# A nanobody against UPF0235 protein DRJ52_04090

A phenylalanine, lying on a strand near a short charged loop, marks the site examined here on UPF0235 protein DRJ52_04090 from a Thermoprotei archaeon. All structures and rankings came from prediction, and nothing was measured at the bench.

Target sequence: MANYLIEDRDGVFLKVMVKSRAKANRIVGVEGDYLVVEIAAPPTAGRANTELLKFLRKELGVSQIAIIRGMRSRDKILFLRDADPAKVREAIEKILGESS

Starting nanobody: QVQLVESGGGSVQAGGSLRLSCAASGSVSRIFTVGWFRQAPGKEREGVAALMKRFGDTYYANSVKGRFTVSLDNAKNTVYLQMNSLKPEDTALYYCAADVKRRRINLDPSKYDYWGQGTQVTVSA

This is the structural model for those sequences.
């Protein structure tokens, strides 16, 4: 099974692969150990990063999320501070099950 | 309950090299980032280099980039600072520090929770 979610004492790390310039923001699937997220923004000037964080805060119901690796890469690690790993996993799996 | 012990300081002529070690003990699994800092006489403590223990990412101050390399020996819980092409301006007391609370790499000393006692590096012309 893909391991895009890593539990941490203070929250959750998510490994994401961002596909920018999409028509809409979506969690679309898994490639390798990465959750694939489409973002309706260009990758320049931090716009895709800003949109990604806003989208995932809303979609996953988390308030504190930051990019900790891959600021300038499509392959990123995010930290969701204080997030419950079980609830985040459940939310993602529901989204992916509905898209299958 | 993290303890940090620096070693490897000393005197060297300009152009020389030194390797500093930062041995961590105690609750080492709590450490997310190890940072190297330095303080010259009459100056404020400044960030030199940092390493994210879990993911291996590194960050360097512009003044040392290309000359200094930070690395980790996970088995020994020891972080190294390899200092090459040393200059008299690198003369300082060097500290390692550990961040256990944040999940971001940083060169701001106020963001670090545990500190070593320091090791002196002296670079003569």
């Amino acid at each position: 099974m893909a391991n895009y979610l890593i539990e941490d004492r203070d929250g959750v790390f998510l490994k994401v692969m961002v596909k920018s310039r999409a028509k809409a923001n979506r969690i679309v699937g898994v490639e390798g150990d990465y959750l694939v997220v489409e973002i309706a923004a260009p990758p320049t000037a931090g716009r895709a990063n800003t949109e990604l964080l806003k989208f995932l805060r809303k979609e996953l119901g988390v308030s504190q999320i930051a990019i900790i690796r891959g600021m300038r890469s499509r392959d990123k690690i995010l930290f969701l501070r204080d997030a419950d790993p079980a609830k985040v996993r459940e939310a993602i799996e529901k989204i992916l099950g509905e898209s299958s | 309950q993290v303890q940090l012990v620096e070693s490897g300081g000393g005197s060297v002529q300009a152009g020389g090299s030194l390797r500093l070690s930062c041995a961590a003990s105690g609750s080492v699994s709590r450490i997310f980032t190890v940072g190297w800092f330095r303080q010259a006489p009459g100056k404020e403590r400044e960030g030199v280099a940092a390493l994210m223990k879990r993911f291996g990412d590194t960050y360097y101050a512009n003044s040392v980039k290309g000359r200094f390399t930070v690395s980790l020996d996970n088995a020994k819980n020891t972080v190294y600072l390899q200092m090459n092409s040393l200059k008299p301006e690198d003369t300082a007391l060097y500290y390692c520090a550990a961040d256990v609370k944040r999940r971001r790499i940083n060169l701001d000393p106020s963001k670090y929770d545990y500190w070593g006692q320091g090791t002196q590096v002296t670079v003569s012309a």

Numbering runs sequentially along each chain, without an antibody numbering scheme. The target's Phe13 shares the strands with Ile6, Glu7, Ile67, Ile68, Arg69, Ile77 and Phe79, while Asp8, Arg9 and Asp10 form the loop. Each round altered the incumbent, the best design up to that point. The starting nanobody could not be placed on the target with confidence.

## CDR3 and the face of the strands

Round 1 made the change R102P in the binder's CDR3, and the design ranked far higher. A defined complex emerged, with Pro102 resting against the target's Phe13 and Phe79 and its backbone hydrogen-bonded to the target's Arg81. Proline offers a nonpolar ring and restricts the backbone, either of which may have helped the loop settle. This design became the incumbent.

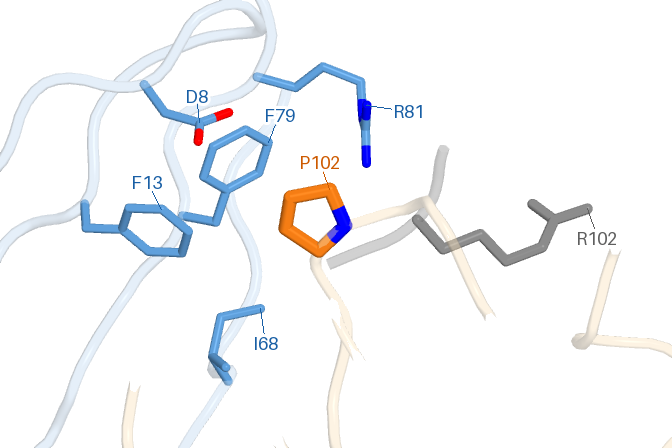
R102P near the target's Phe13, Phe79 and Arg81, with the old side chain gray, the new one orange and target residues blue. Each close-up shows one of several predicted models, with close polar atoms joined by dashes; the description keeps to bonds found in a majority of the models.

In round 2, P102Q ranked lower. Gln102 lost both phenylalanines and only grazed Arg81. The binder's Lys101 took up a backbone hydrogen bond to Arg81 and its Arg103 reached the target's Asp8 and Asp10, but its Phe55 lost a backbone hydrogen bond to the target's Arg69. The new contacts apparently did not make up for the lost ones, and proline stayed.

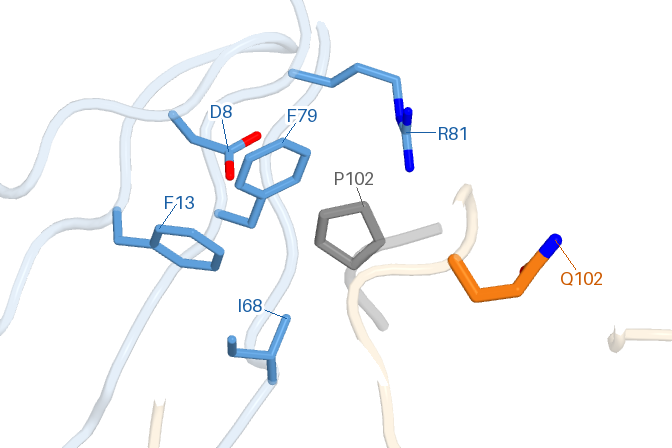
P102Q with the target's Phe13, Phe79 and Arg81.

R103F, in round 3, ranked far lower. The binder's Arg103 had only brushed the target's Ile68, yet with phenylalanine there the model found no reliable placement. So slight a contact does not explain the loss.

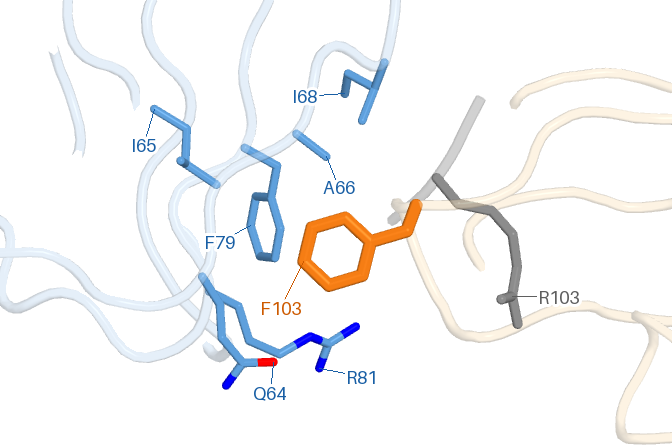
R103F beside the target's Ala66, Ile68 and Phe79.

## CDR2 and CDR3 among the isoleucines

Round 4 tried F55V in CDR2, which ranked far lower. The binder's Phe55 had lain against the target's Ile6, Phe13 and Ile77, with its backbone bonded to Arg69. With valine, the complex became uncertain. Valine is also hydrophobic, but it is probably too short to span that patch.

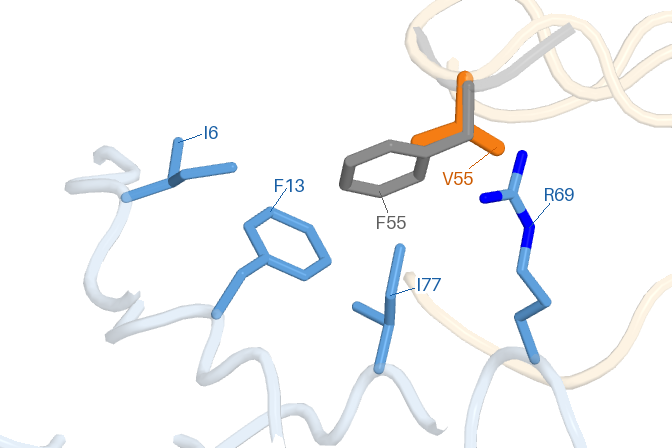
F55V laid onto the earlier design's pose, with the target's Ile6, Phe13, Arg69 and Ile77.

The design ranked higher with R104P in round 5. The binder's Arg104 had leaned on the target's Met71, whereas Pro104 made only glancing contact with Ile67 and Ile68. Meanwhile, Arg54 in CDR2 gained a hydrogen bond to the backbone of the target's Glu7. With so little direct contact, the benefit may have come from the shape of CDR3. The incumbent now carried Pro102 and Pro104.

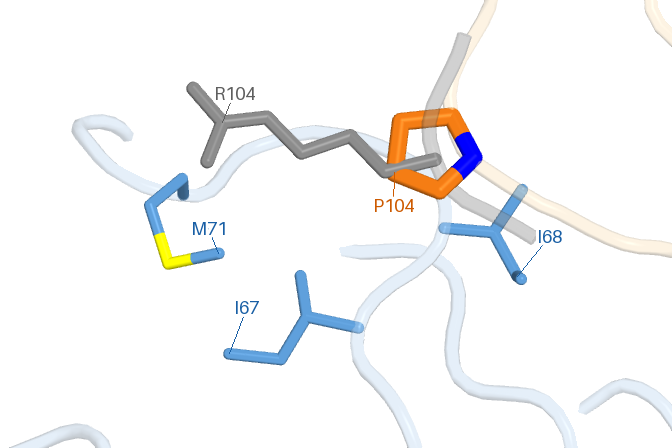
R104P near the target's Ile67, Ile68 and Met71.

## The charged loop and its surroundings

Round 6 combined R30Y + R103H and ranked lower. In CDR1, Arg30 had sat close to the like charge of the target's Arg9, and Tyr30 packed against that residue instead. His103 skimmed Ile68 as its predecessor had, and the binder's Val100 gained a backbone hydrogen bond to Arg9. These contacts look favorable and leave the decline unexplained. Neither change was kept.

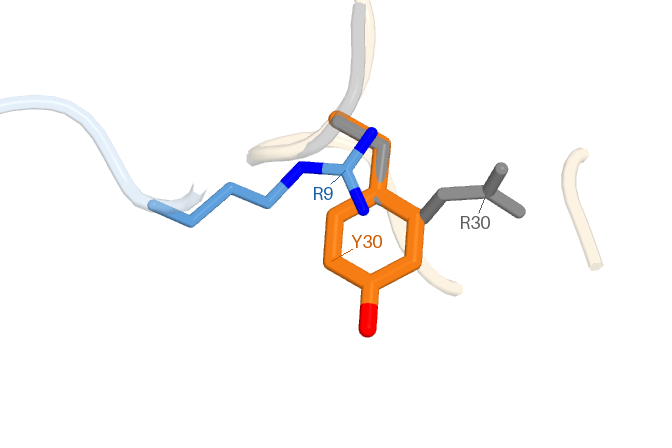
R30Y beside the target's Arg9.

R54M + D57I also ranked lower, in round 7. The binder's Arg54 had touched Ile6 and Phe13, bonded to the Glu7 backbone and formed a salt bridge with Asp8. Met54 kept only Phe13. Ile57 packed against the target's Arg69, where Asp57 had made a salt bridge, and Phe55 lost its backbone bond to that arginine. Trading charge pairs for nonpolar contact seemed costly, though the cost could not be divided between the changes.

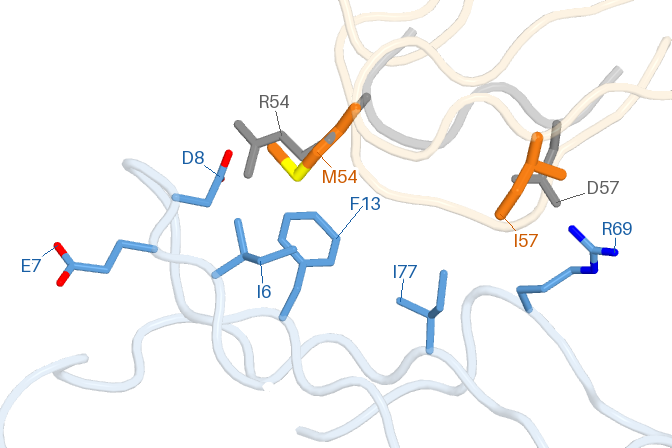
R54M + D57I with the target's Glu7, Asp8, Phe13 and Arg69.

In round 8, V100Y + P102R ranked higher. Neither valine nor tyrosine at binder position 100 held a lasting contact with the target. Arg102 packed on Phe13 and Phe79, as proline had, and added salt bridges to Asp8 and Asp10, while Arg54 came away from Phe13. Arginine suits such a boundary because its hydrocarbon stem can lie on rings while its charged tip reaches carboxylates.

The starting design had also carried Arg102, so its value evidently depended on context, which now included Tyr100 and Pro104. The contribution of Tyr100 was never isolated. Both changes joined Pro104 in the incumbent.

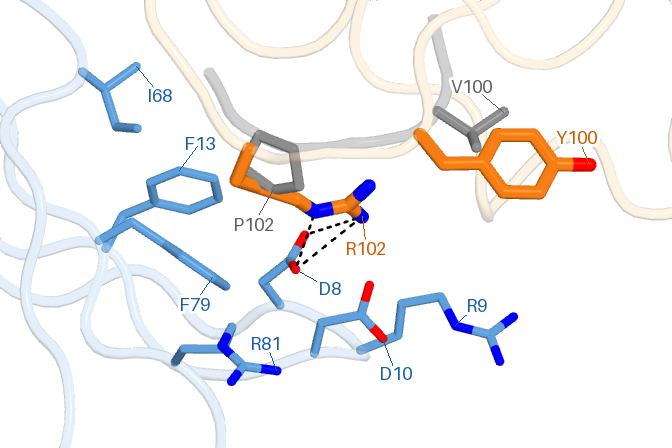
V100Y + P102R with the target's Asp8, Asp10, Phe13 and Phe79.

R102T ranked lower in round 9. Thr102 touched Phe13, Ile68 and Phe79 and made a backbone hydrogen bond to Arg81, but both salt bridges disappeared. The binder's Ser29 also lost a hydrogen bond to Arg9. In this background, packing on the strands did not seem to replace the grip on the loop.

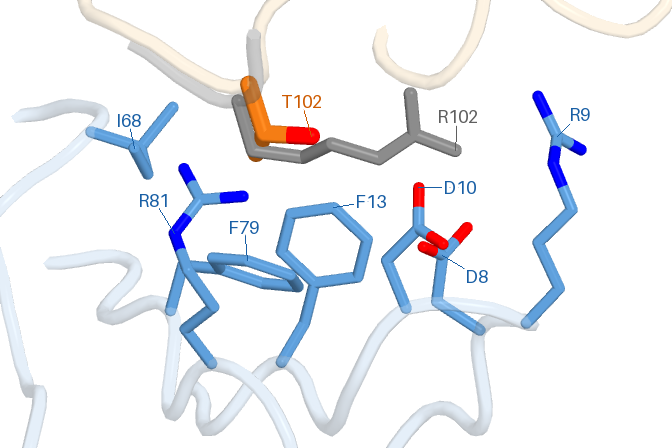
R102T among the target's Asp8, Asp10, Phe13, Ile68, Phe79 and Arg81.

## The nonpolar patch around Ile68 and Phe13

Round 10 introduced P104V, and the design ranked lower. The incumbent's Pro104 by now packed against the target's Ile68, and valine did the same, although the bond from Ser29 to Arg9 was lost. Similar local packing with a poorer result suggested that proline's backbone constraint mattered.

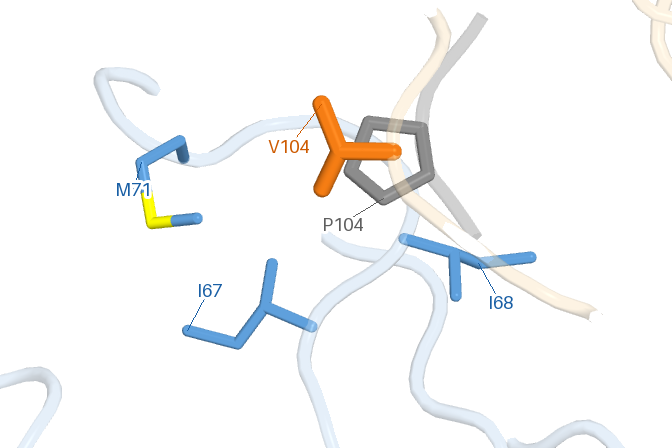
P104V beside the target's Ile67, Ile68 and Met71.

F55D + P104Y ranked far lower in round 11, and no dependable complex was predicted. Aspartate put a charge where the binder's Phe55 had covered Ile6, Phe13 and Ile77, while tyrosine replaced the compact proline at Ile68. Both positions had already proved sensitive alone, so either change could have been responsible.

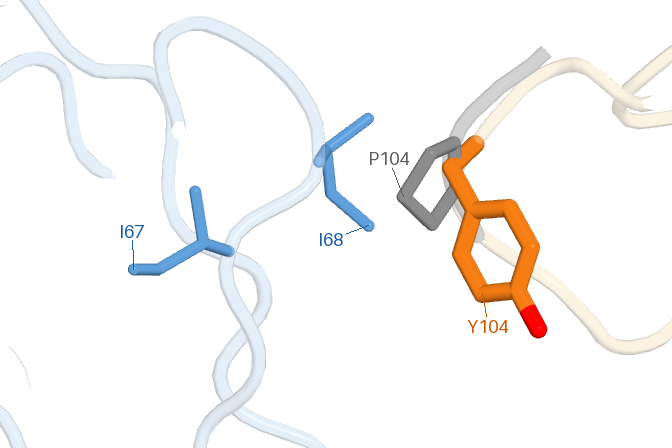
P104Y laid onto the earlier design's pose, with the target's Ile67 and Ile68.

Round 12 paired F32I + R54S, which likewise ranked far lower. Phe32 in CDR1 had rested on the target's Phe13 and Ile68, and Arg54 had held Glu7 and Asp8. The variant's position on the target was uncertain. Losing an aromatic ring and a long charged side chain were both plausible causes.

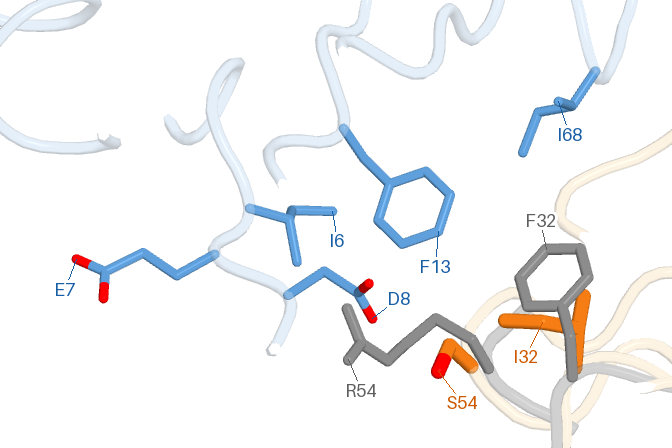
F32I + R54S with the target's Glu7, Asp8, Phe13 and Ile68.

## Asp8, Arg9 and Asp10

With R30L + R102E, round 13 ranked far lower and gave no trustworthy arrangement. Leucine replaced the binder arginine that lay against Arg9, and glutamate reversed the charge that had paired with Asp8 and Asp10. Repulsion from those aspartates was a reasonable suspect, but the changes were not separated.

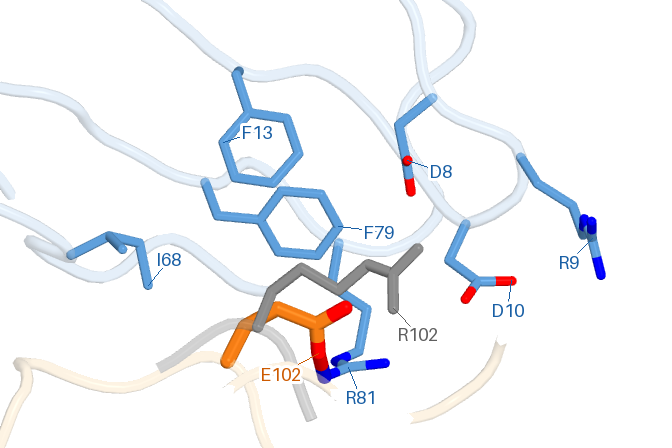
R102E near the target's Asp8, Asp10, Phe13 and Phe79.

R102M alone, in round 14, ranked far lower. Methionine preserved the packing on Phe13 and Phe79 but could form no salt bridges, and the binder's Asp57 gained packing against Arg69. This was the clearest sign that Arg102's charge mattered in this incumbent. The contacts did not explain why methionine fared worse than threonine.

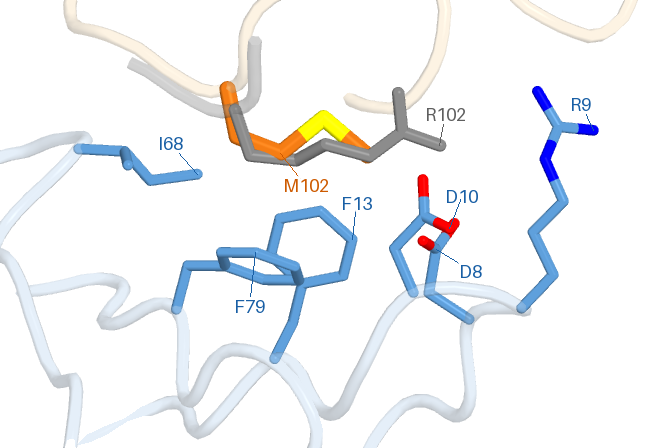
R102M with the target's Asp8, Asp10, Phe13 and Phe79.

Round 15 brought R30E + R54H and ranked lower. Glu30 stayed against the target's Arg9 and turned a like-charge encounter into a salt bridge. His54 touched Phe13 and hydrogen-bonded to Asp8, but lacked arginine's salt bridge and its bond to the Glu7 backbone. The losses at position 54 may have outweighed any gain at position 30.

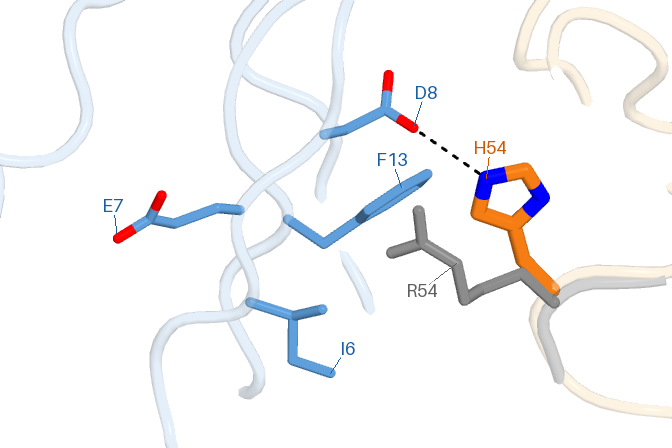
R54H near the target's Ile6, Glu7, Asp8 and Phe13.

R54F + R103S ranked far lower in round 16. Phe54 lay on Phe13 without any of the polar links to Glu7 and Asp8, Ser103 made the same marginal contact with Ile68 as arginine, and Ser29 lost its bond to Arg9. The result fitted a need for arginine at 54, although position 103 had been sensitive too.

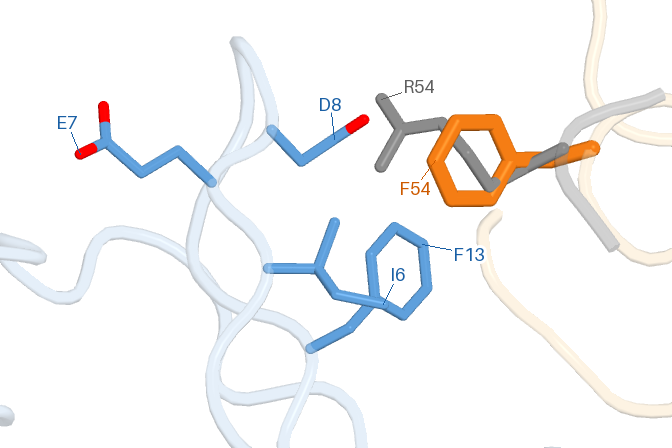
R54F near the target's Ile6, Glu7, Asp8 and Phe13.

In round 17, R30D ranked about level with the incumbent. The binder's Asp30 still packed against Arg9 and now formed a salt bridge with it. That attractive pairing brought no clear predicted gain, perhaps because water screens charges at the edge of an interface. Arg30 stayed.

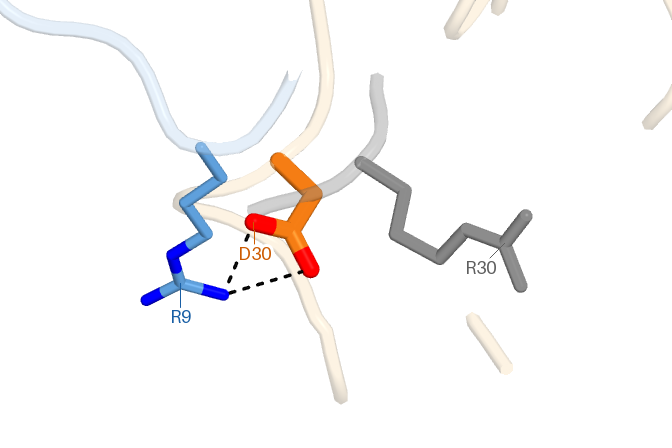
R30D beside the target's Arg9.

## What this target wants from a binder

The best design was the one from round 8. It differed from the start by V100Y + R104P, ranked far higher and had a confidently predicted interface.

Final nanobody: QVQLVESGGGSVQAGGSLRLSCAASGSVSRIFTVGWFRQAPGKEREGVAALMKRFGDTYYANSVKGRFTVSLDNAKNTVYLQMNSLKPEDTALYYCAADYKRRPINLDPSKYDYWGQGTQVTVSA

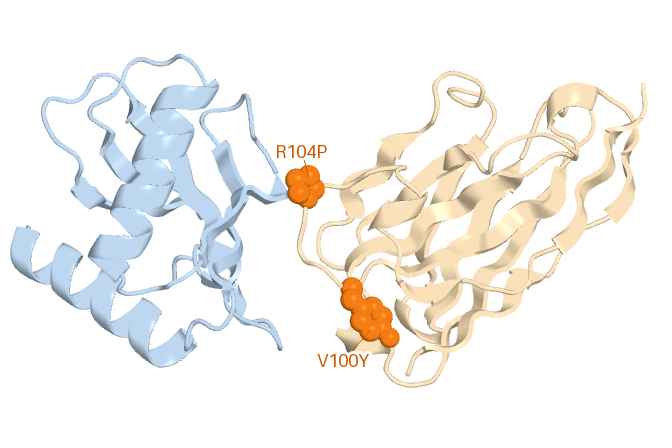
The final complex, with the target pale blue, the binder pale orange and side chains that differ from the start as orange spheres.

The predictions favored nonpolar cover for the target's strands. The binder's Phe55 lay over Ile6, Phe13 and Ile77, its Phe32 over Phe13 and Ile68, and its Met52 and Pro104 against Ile68. Single changes supported a large ring at 55 and proline at 104. Phe32 was changed only in a pair, and Met52 was never varied.

Around that patch, the predictions favored complementary charge. Arg102 reached the target's Asp8 and Asp10 while covering Phe13 and Phe79, Arg54 held Asp8 and the Glu7 backbone, and Asp57 paired with Arg69. The evidence for 54 and 57 came only from combined changes. At the target's Arg9, the binder's Ser29 supplied a hydrogen bond, and position 30 accepted either arginine or aspartate.

In this final setting, the predictions argued against shrinking Phe55, replacing Pro104, or removing the positive charge at 102 or, less certainly, at 54. They also favored leaving Arg103 in place, since every design that replaced it ranked lower despite its slight contact with the target.